Engineer: The target is a metal-sulfur cluster assembly factor from Bacteroidota, possibly just one domain, and the design is an 83-residue minibinder.

Target: MNIKTNSNEKCNYALQDLYHVDDPEIGLNIVDLGLLYEMYFDEVDNKLMCIMTLTTQFCPMGDAITTDTRASLAKSFPDWEVTVNLTFDPAWNFSMISPEGRTFLGR

Starting binder: SRERRARERLYRLMEREMAEPLLDYLREVPPGEREALAEELIRFFRHVARREKKILGLGDEFDEEDREAVREFERRLREIVGQ

In silico complex, binder last:
């Protein structure tokens, strides 16, 4: 797990539902694709900031993927203010796919 | 036509949007690792192309034009492996 975070416990909890959020063009969930770069948890103000990417900046599904990500996080942390920010710096690359994801794609 | 636009979208993905980042990544790894990585990239390229064909309503079997696009990607990979 290479997600930058200030709370491994809360991050791991969030990931359980995020495994259900897919990139429809690839057919693999966003966790195994390595699309999640950062999750920051502000427990004083109950704010969650997630920084993520897409496999390409040309993806027409980008709004749907970020919306599904926000919805997943809001379900895991009810009453928290959830912000999902998209970045392409660094650009996603193939090495970001988890070993499990590579096995799925090799089939 | 709808089919023509679908095919244009498919080949834009295959020839540019997917191919170029994968080739760029292959250039970044050490030469000794490139052959094994190239094999993974070919499988990924085919996987995504097949899914995109299905989404676009073009079926999931590769026709001759699709196979030509795959062969072009393979050729570009081999050029990098040989560097």
């Amino acid at each position: 797990m290479n997600i930058k975070t200030n709370s491994n416990e809360k991050c791991n909890y969030a990931l359980q539902d995020l495994y259900h959020v897919d990139d429809p063009e690839i057919g693999l969930n966003i966790v195994d694709l390595g699309l999640l770069y950062e999750m920051y948890f502000d427990e004083v103000d109950n704010k969650l900031m997630c920084i993520m990417t897409l496999t390409t900046q040309f993806c027409p599904m980008g709004d749907a993927i970020t919306t599904d990500t926000r919805a997943s996080l809001a379900k895991s942390f009810p009453d928290w203010e959830v912000t999902v920010n998209l970045t392409f710096d660094p650009a996603w690359n193939f090495s970001m796919i988890s070993p499990e994801g590579r096995t799925f794609l090799g089939r | 036509s709808r089919e023509r636009r679908a095919r244009e979208r498919l080949y834009r993905l295959m020839e540019r949007e997917m191919a170029e980042p994968l080739l760029d990544y292959l250039r970044e790894v050490p030469p000794g690792e490139r052959e094994a990585l190239a094999e993974e990239l070919i499988r990924f390229f085919r996987h995504v192309a097949r899914r995109e064909k299905k989404i676009l309503g073009l079926g999931d079997e590769f026709d001759e034009e699709d196979r030509e696009a795959v062969r072009e990607f393979e050729r570009r990979l081999r050029e990098i492996v040989g560097q």

Where do they meet?

Analyst: Two binder helices face the target's loops around Ile26, Phe58 and Trp92, and its helical residues Phe94, Arg102 and Leu105. All structures and binding effects here are computed estimates, untested by experiment.

Engineer: Each mutant is compared with the working design, the best so far. In the binder's second helix, Arg43 grazes target Gly106, while Arg51 lies along target Glu25, Ile26 and Gly27 and hydrogen-bonds to Pro24's backbone. Can I order Arg43Ile + Arg51His without losing binding?

Analyst: No, binding is predicted to drop. No reliable placement emerges, but histidine may be too short to reach that backbone.

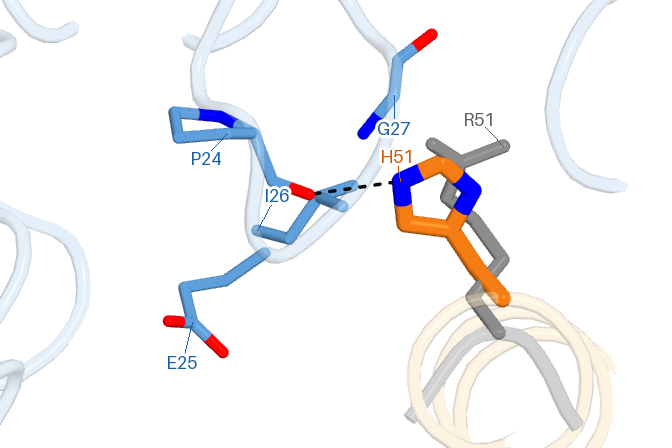
Arg51His beside target Pro24 to Gly27, with the old side chain gray, the new orange and the target blue. In every panel, a dashed line is a polar contact in that particular model; the discussion ignores those that don't recur across predictions.

Engineer: Binder Glu40 touches target Phe94 and forms a salt bridge with Arg102; binder Ile55 rests against target Glu25. Your verdict on Glu40Asp + Arg51Gln + Ile55Glu?

Analyst: A large predicted hindrance. The docking is uncertain, though removing a positive charge and adding a negative one near target Glu25 could be costly.

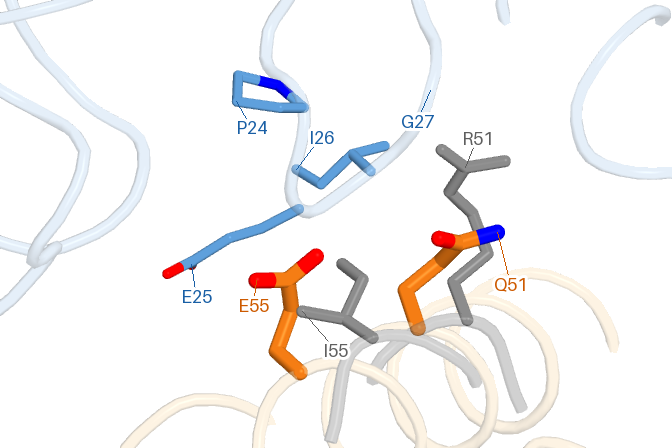
Arg51Gln and Ile55Glu near target Pro24 to Gly27.

Engineer: Binder Phe44 nestles among target Ile26, Phe94 and Leu105. Arg43Lys + Phe44Leu + Arg51Trp: good idea or bad?

Analyst: Bad; predicted binding plunges, with no dependable arrangement. Losing Phe44's ring or Arg51's hydrogen bond might be responsible.

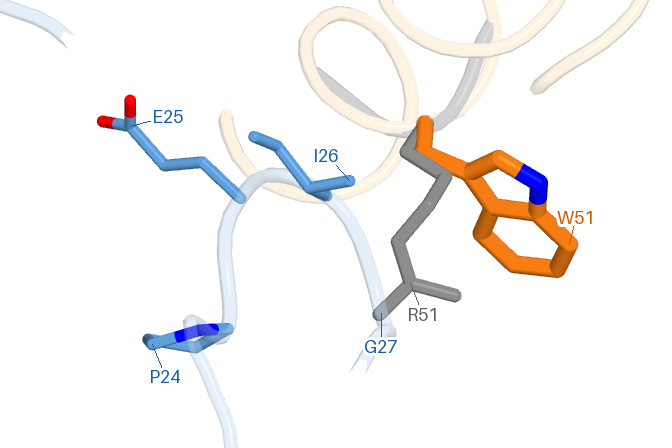
Arg51Trp, overlaid on the working design's pose, by target Pro24 to Gly27.

Engineer: Binder Val48 only brushes target Glu25 and Ile26. What's Arg43Lys + Val48Ile + Ile55Lys likely to do?

Analyst: It's expected to diminish binding greatly. Lysine might seem to suit target Glu25, but the complex is too uncertain to explain the loss.

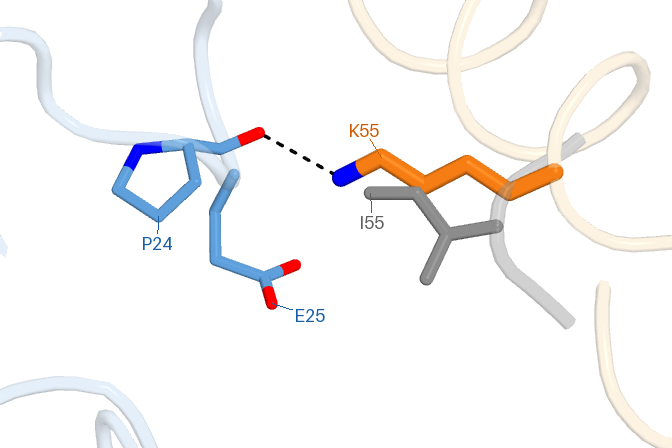
Ile55Lys near target Pro24 and Glu25.

Engineer: First-helix Tyr25 covers target Asn93, Phe94 and Ser95. Binder His47 hydrogen-bonds to target Ile26's backbone and touches Leu105, and binder Glu52 sits near the like-charged target Glu25. Should Tyr25Phe + His47Phe + Glu52Gln bind worse?

Analyst: Yes, worse by prediction. Polar groups change at all three positions, and without a trustworthy placement the cause stays open.

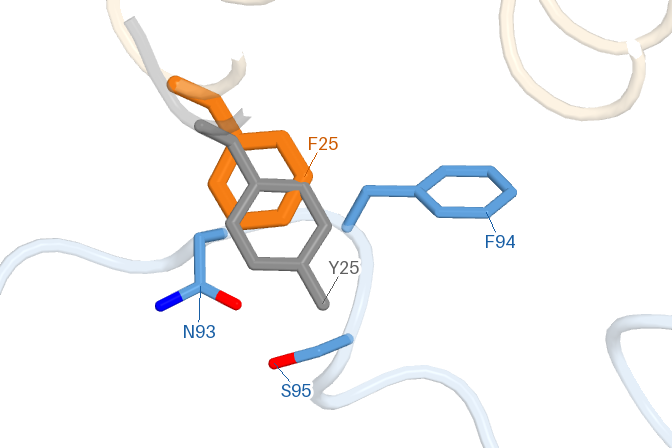
Tyr25Phe beside target Asn93, Phe94 and Ser95.

Engineer: First-helix Leu13 and Pro21 make no lasting contact, and Val48 has just its light touch. Can I safely order Leu13Glu + Pro21Ile + Val48Phe?

Analyst: Yes, predicted binding improves greatly, and this becomes the working design. Phe48 settles against target Glu25 and Ile26, Ile21 meets Trp92, and Glu13 skims Phe58. Binder Met14 also gains target Pro60, while binder Glu17 gains Thr56 and a hydrogen bond to Gln57's backbone. More buried surface and a helix relieved of proline may both help, but no edit is isolated.

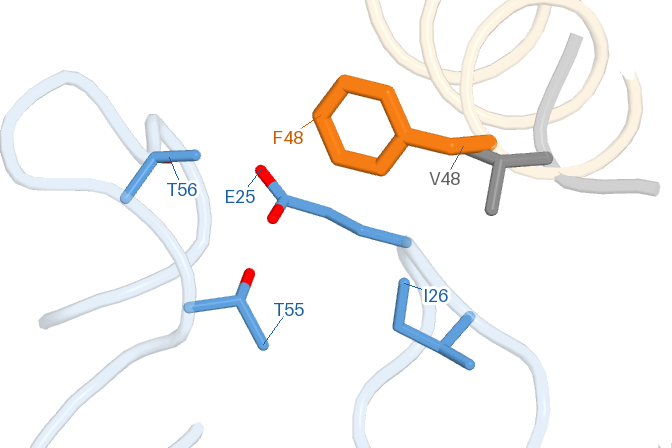
Val48Phe among target Glu25, Ile26, Thr55 and Thr56.

Engineer: Binder Phe44 now touches target Ile26, Trp92, Phe94, Ile97 and Leu105, and binder Glu52 touches target Glu25 and Pro60. Is Phe44Leu + Glu52Gln a help, a hindrance or neither?

Analyst: A major hindrance, as modelled. Leu44 misses Trp92 and Ile97, suggesting an underfilled hydrophobic pocket. Gln52 hydrogen-bonds to target Glu25's backbone but leaves Pro60, and binder Ile55 loses target Glu25 and Met61.

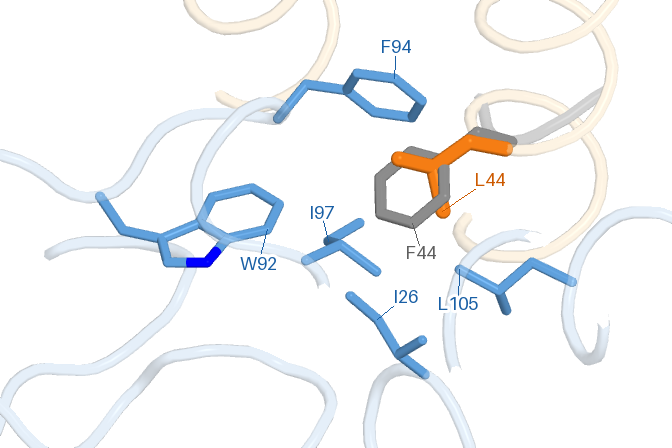
Phe44Leu amid target Ile26, Trp92, Phe94, Ile97 and Leu105.

Engineer: Binder Glu17 holds target Thr56 and Gln57, Leu37 leans on target Phe94, and Ile55 spans target Pro24, Glu25 and Met61. Is Glu17Asp + Leu37Val + Ile55Phe a good idea?

Analyst: No, predicted affinity falls sharply. Phe55 keeps the same partners, but Asp17 loses the hydrogen bond to Gln57, and Val37 leaves Phe94. Both shorter side chains probably lack the reach.

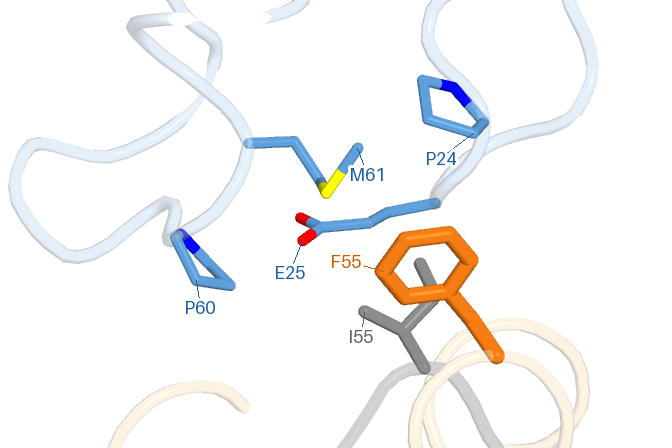
Ile55Phe beside target Pro24, Glu25, Pro60 and Met61.

Engineer: Binder Leu37 contacts target Phe94, and His47 touches target Ile26 and bonds to its backbone. What should Leu37Glu + His47Ile do to binding?

Analyst: Enhance it, by prediction, so both edits join the working design. Glu37 forms a salt bridge with target Arg102, and Ile47 stays against Ile26 without the hydrogen bond. Binder Glu40 slips off Phe94. The added charge pair plausibly outweighs those losses, though the edits aren't separated.

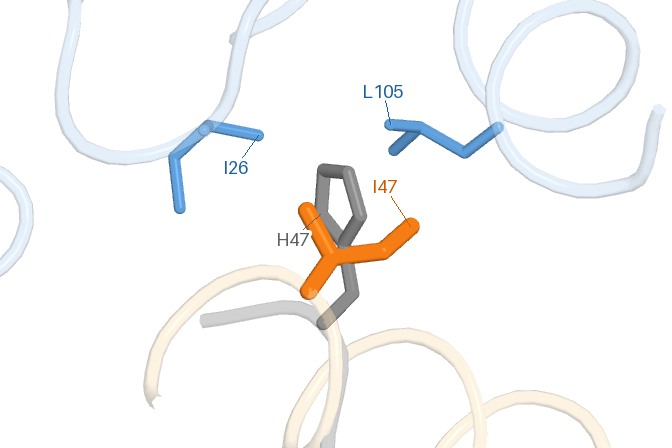
His47Ile near target Ile26 and Leu105.

Engineer: Binder Phe44 fills its pocket, and Phe48 covers target Glu25, Ile26 and Thr56. Would Phe44Val + Phe48Arg bind worse than the working design?

Analyst: Yes, far worse in the prediction, which finds no convincing fit. Removing both rings probably strips out much of the hydrophobic center.

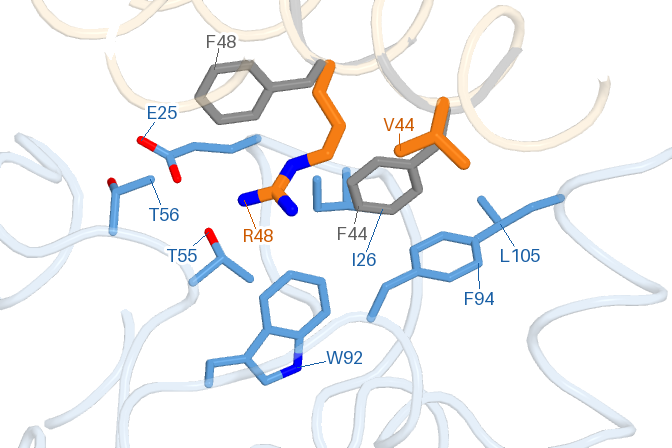
Phe44Val and Phe48Arg, overlaid on the working design's pose, near target Glu25, Ile26, Trp92 and Phe94.

Engineer: Binder Ala36 has no regular partner, while Glu52 touches target Pro60 and the like-charged Glu25. Can I order Ala36Glu + Glu52Lys without worry?

Analyst: No, binding is expected to drop steeply. Lys52 makes a salt bridge with target Glu25 but loses Pro60, and Glu36 finds no partner. The contacts don't readily explain so large a loss; an attractive charge pair guarantees nothing.

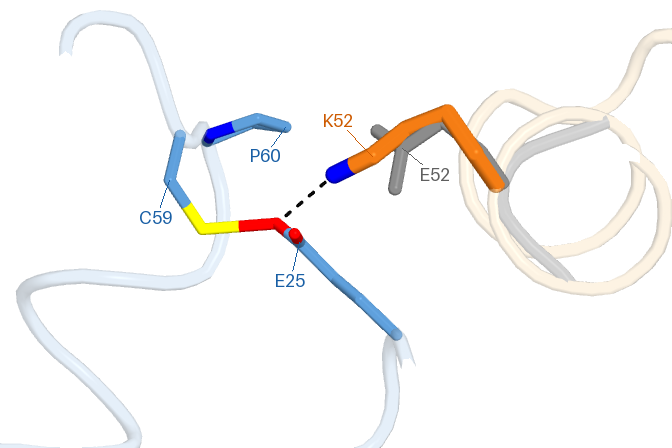
Glu52Lys beside target Glu25, Cys59 and Pro60.

Engineer: Binder Glu17 bonds to target Gln57's backbone, and Tyr25 lies over target Phe94 and Ser95. Your verdict on Glu17Arg + Tyr25Met?

Analyst: A severe predicted hindrance, with the binder's position unresolved. Arginine may not reproduce that bond, and methionine lacks tyrosine's flat face.

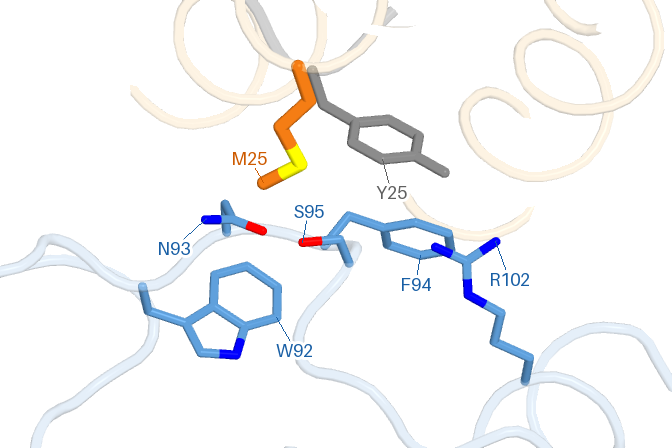
Tyr25Met near target Trp92 to Ser95 and Arg102.

Engineer: Binder Glu37 pairs with target Arg102, and Arg51 now hydrogen-bonds to the backbones of target Pro24 and Ile26. Glu37Lys + Arg51Gly: good idea or bad?

Analyst: Bad; modelled binding drops. Lys37 puts positive charge beside Arg102, and Gly51 loses both bonds, hardly reaching target Glu25. Either could account for it.

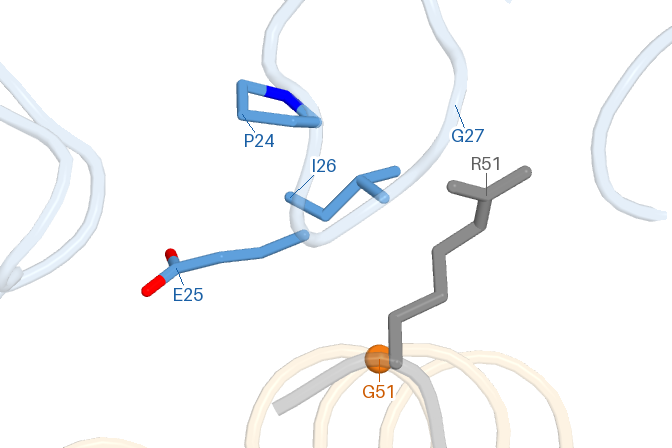
Arg51Gly beside target Pro24 to Gly27.

Engineer: Binder Leu41 touches target Phe94, Glu17 holds target Thr56 and Gln57, and Phe48 also reaches Thr56. What's the likely effect of Glu17Leu + Leu41Met + Phe48Leu?

Analyst: Binding is predicted to be much weaker. Met41 keeps Phe94, but Leu17 loses the hydrogen bond and Leu48 falls short of Thr56. Binder Glu13, Ile21 and Glu52 also lose contacts while others gather around Phe94, suggesting an unfavorable shift.

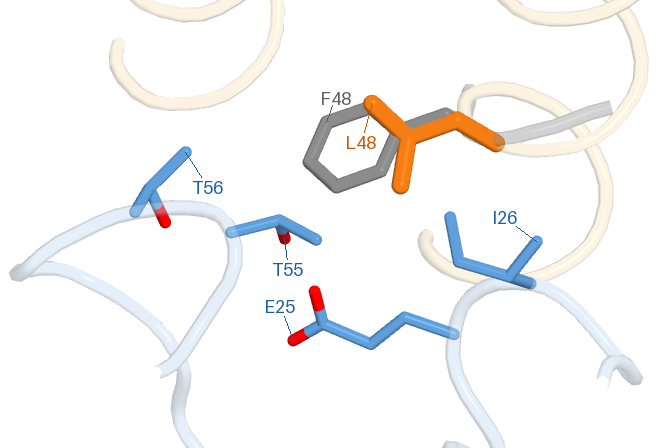
Phe48Leu among target Glu25, Ile26, Thr55 and Thr56.

Engineer: Binder Arg43 rests on target Gly106, and Arg51 grips the target's Pro24 to Gly27 loop. Should Arg43Met + Arg51Asp bind worse?

Analyst: Yes, it's expected to. Met43 keeps Gly106, whereas Asp51 retains only target Glu25. That points toward the lost backbone bonds, since aspartate cannot donate to carbonyls as arginine does.

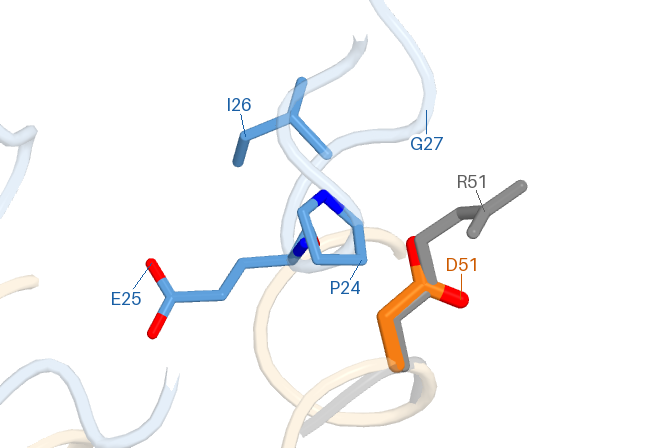
Arg51Asp beside target Pro24 to Gly27.

Engineer: Binder Glu37 and Glu40 both pair with target Arg102. Is Glu37Gln + Glu40Val safe to order?

Analyst: No, modelled binding falls a long way. Both salt bridges vanish: Gln37 merely grazes target Phe94 and Arg102, and Val40 meets Phe94. That hydrophobic contact apparently cannot replace the charge pairing.

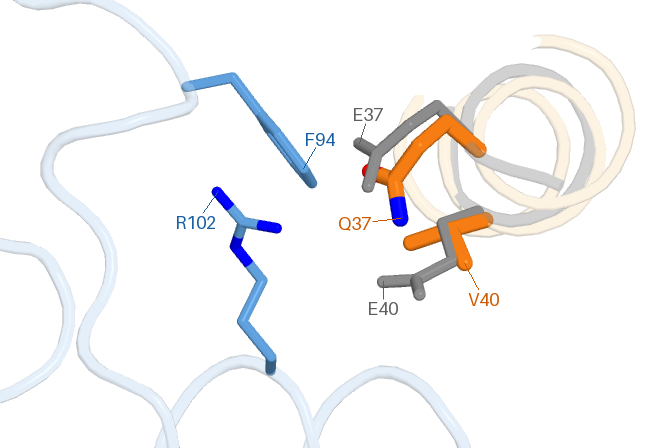
Glu37Gln and Glu40Val near target Phe94 and Arg102.

Engineer: Binder Met14 lies against target Phe58 and Pro60, Tyr25 against Phe94 and Ser95, and Arg51 along its loop. Does Met14Glu + Tyr25Ile + Arg51Ser help or hinder?

Analyst: It's predicted to hinder heavily, and yields no credible docking. Charge against a hydrophobic patch, a missing ring and a shortened reach are all possible causes.

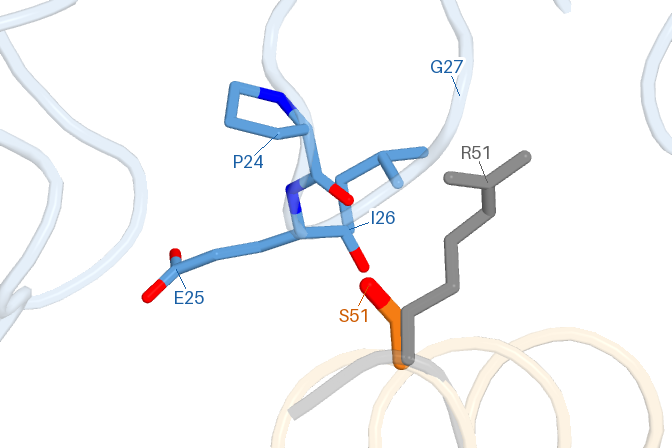
Arg51Ser, overlaid on the working design's pose, by target Pro24 to Gly27.

Engineer: Binder Leu10 just brushes target Phe58, and Phe48 spans target Glu25, Ile26 and Thr56. Leu10Ala + Phe48Val: good or bad?

Analyst: Bad; computed affinity drops substantially. Ala10 loses touch and Val48 keeps only Ile26. Binder Met14 also leaves Phe58, and Ile47 leaves Ile26. This fits a need for a large ring at 48, although Leu10Ala may contribute.

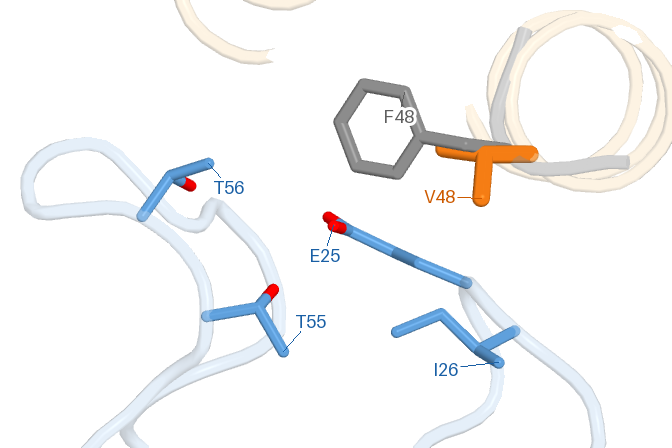
Phe48Val among target Glu25, Ile26, Thr55 and Thr56.

Engineer: Binder Glu13, Ile21 and Leu22 touch target Phe58, Trp92 and Phe94, respectively. What's Glu13Trp + Ile21Val + Leu22Met likely to do?

Analyst: It's expected to cut binding drastically. No clear binding mode appears, so crowding by tryptophan or a poorer fit against the target's rings is only a guess.

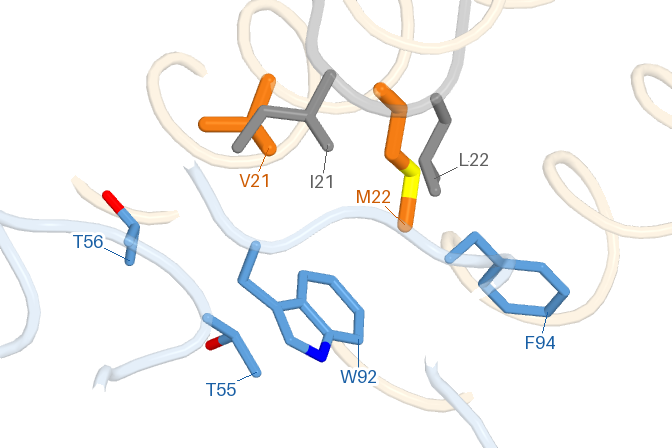
Ile21Val and Leu22Met near target Thr55, Thr56, Trp92 and Phe94.

Engineer: Which design comes out best overall?

Analyst: The one carrying Leu13Glu + Pro21Ile + Leu37Glu + His47Ile + Val48Phe. It has a confidently modelled interface and is predicted to bind far better than the start.

Final binder: SRERRARERLYREMEREMAEILLDYLREVPPGEREAEAEELIRFFRIFARREKKILGLGDEFDEEDREAVREFERRLREIVGQ

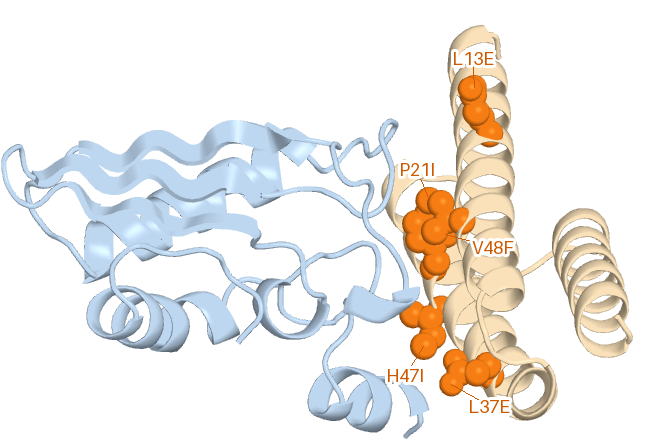
The final complex, with the target pale blue, the binder pale orange and side chains differing from the start as orange spheres.

Engineer: So what does this target want from a binder?

Analyst: The predictions favor an aromatic center: binder Phe44 in the pocket lined by target Ile26, Trp92 and Phe94, with Phe48 beside it reaching Thr56. Around that they favor hydrophobic cover, with binder Met14 on target Phe58 and Pro60, Ile21 on Trp92, Leu22, Tyr25 and Leu41 on Phe94, Ile47 on Ile26, and Ile55 by Met61.

The favored polar anchors are long side chains: binder Arg51 bonding to the backbone of target Pro24 and Ile26, Glu17 to that of Gln57, and Glu37 and Glu40 pairing with Arg102.

The predictions argue against shrinking the central rings, shortening those anchors, removing the acids facing target Arg102, or assuming that lysine near target Glu25 will help. Since every mutant combines edits, each single-position preference remains an inference.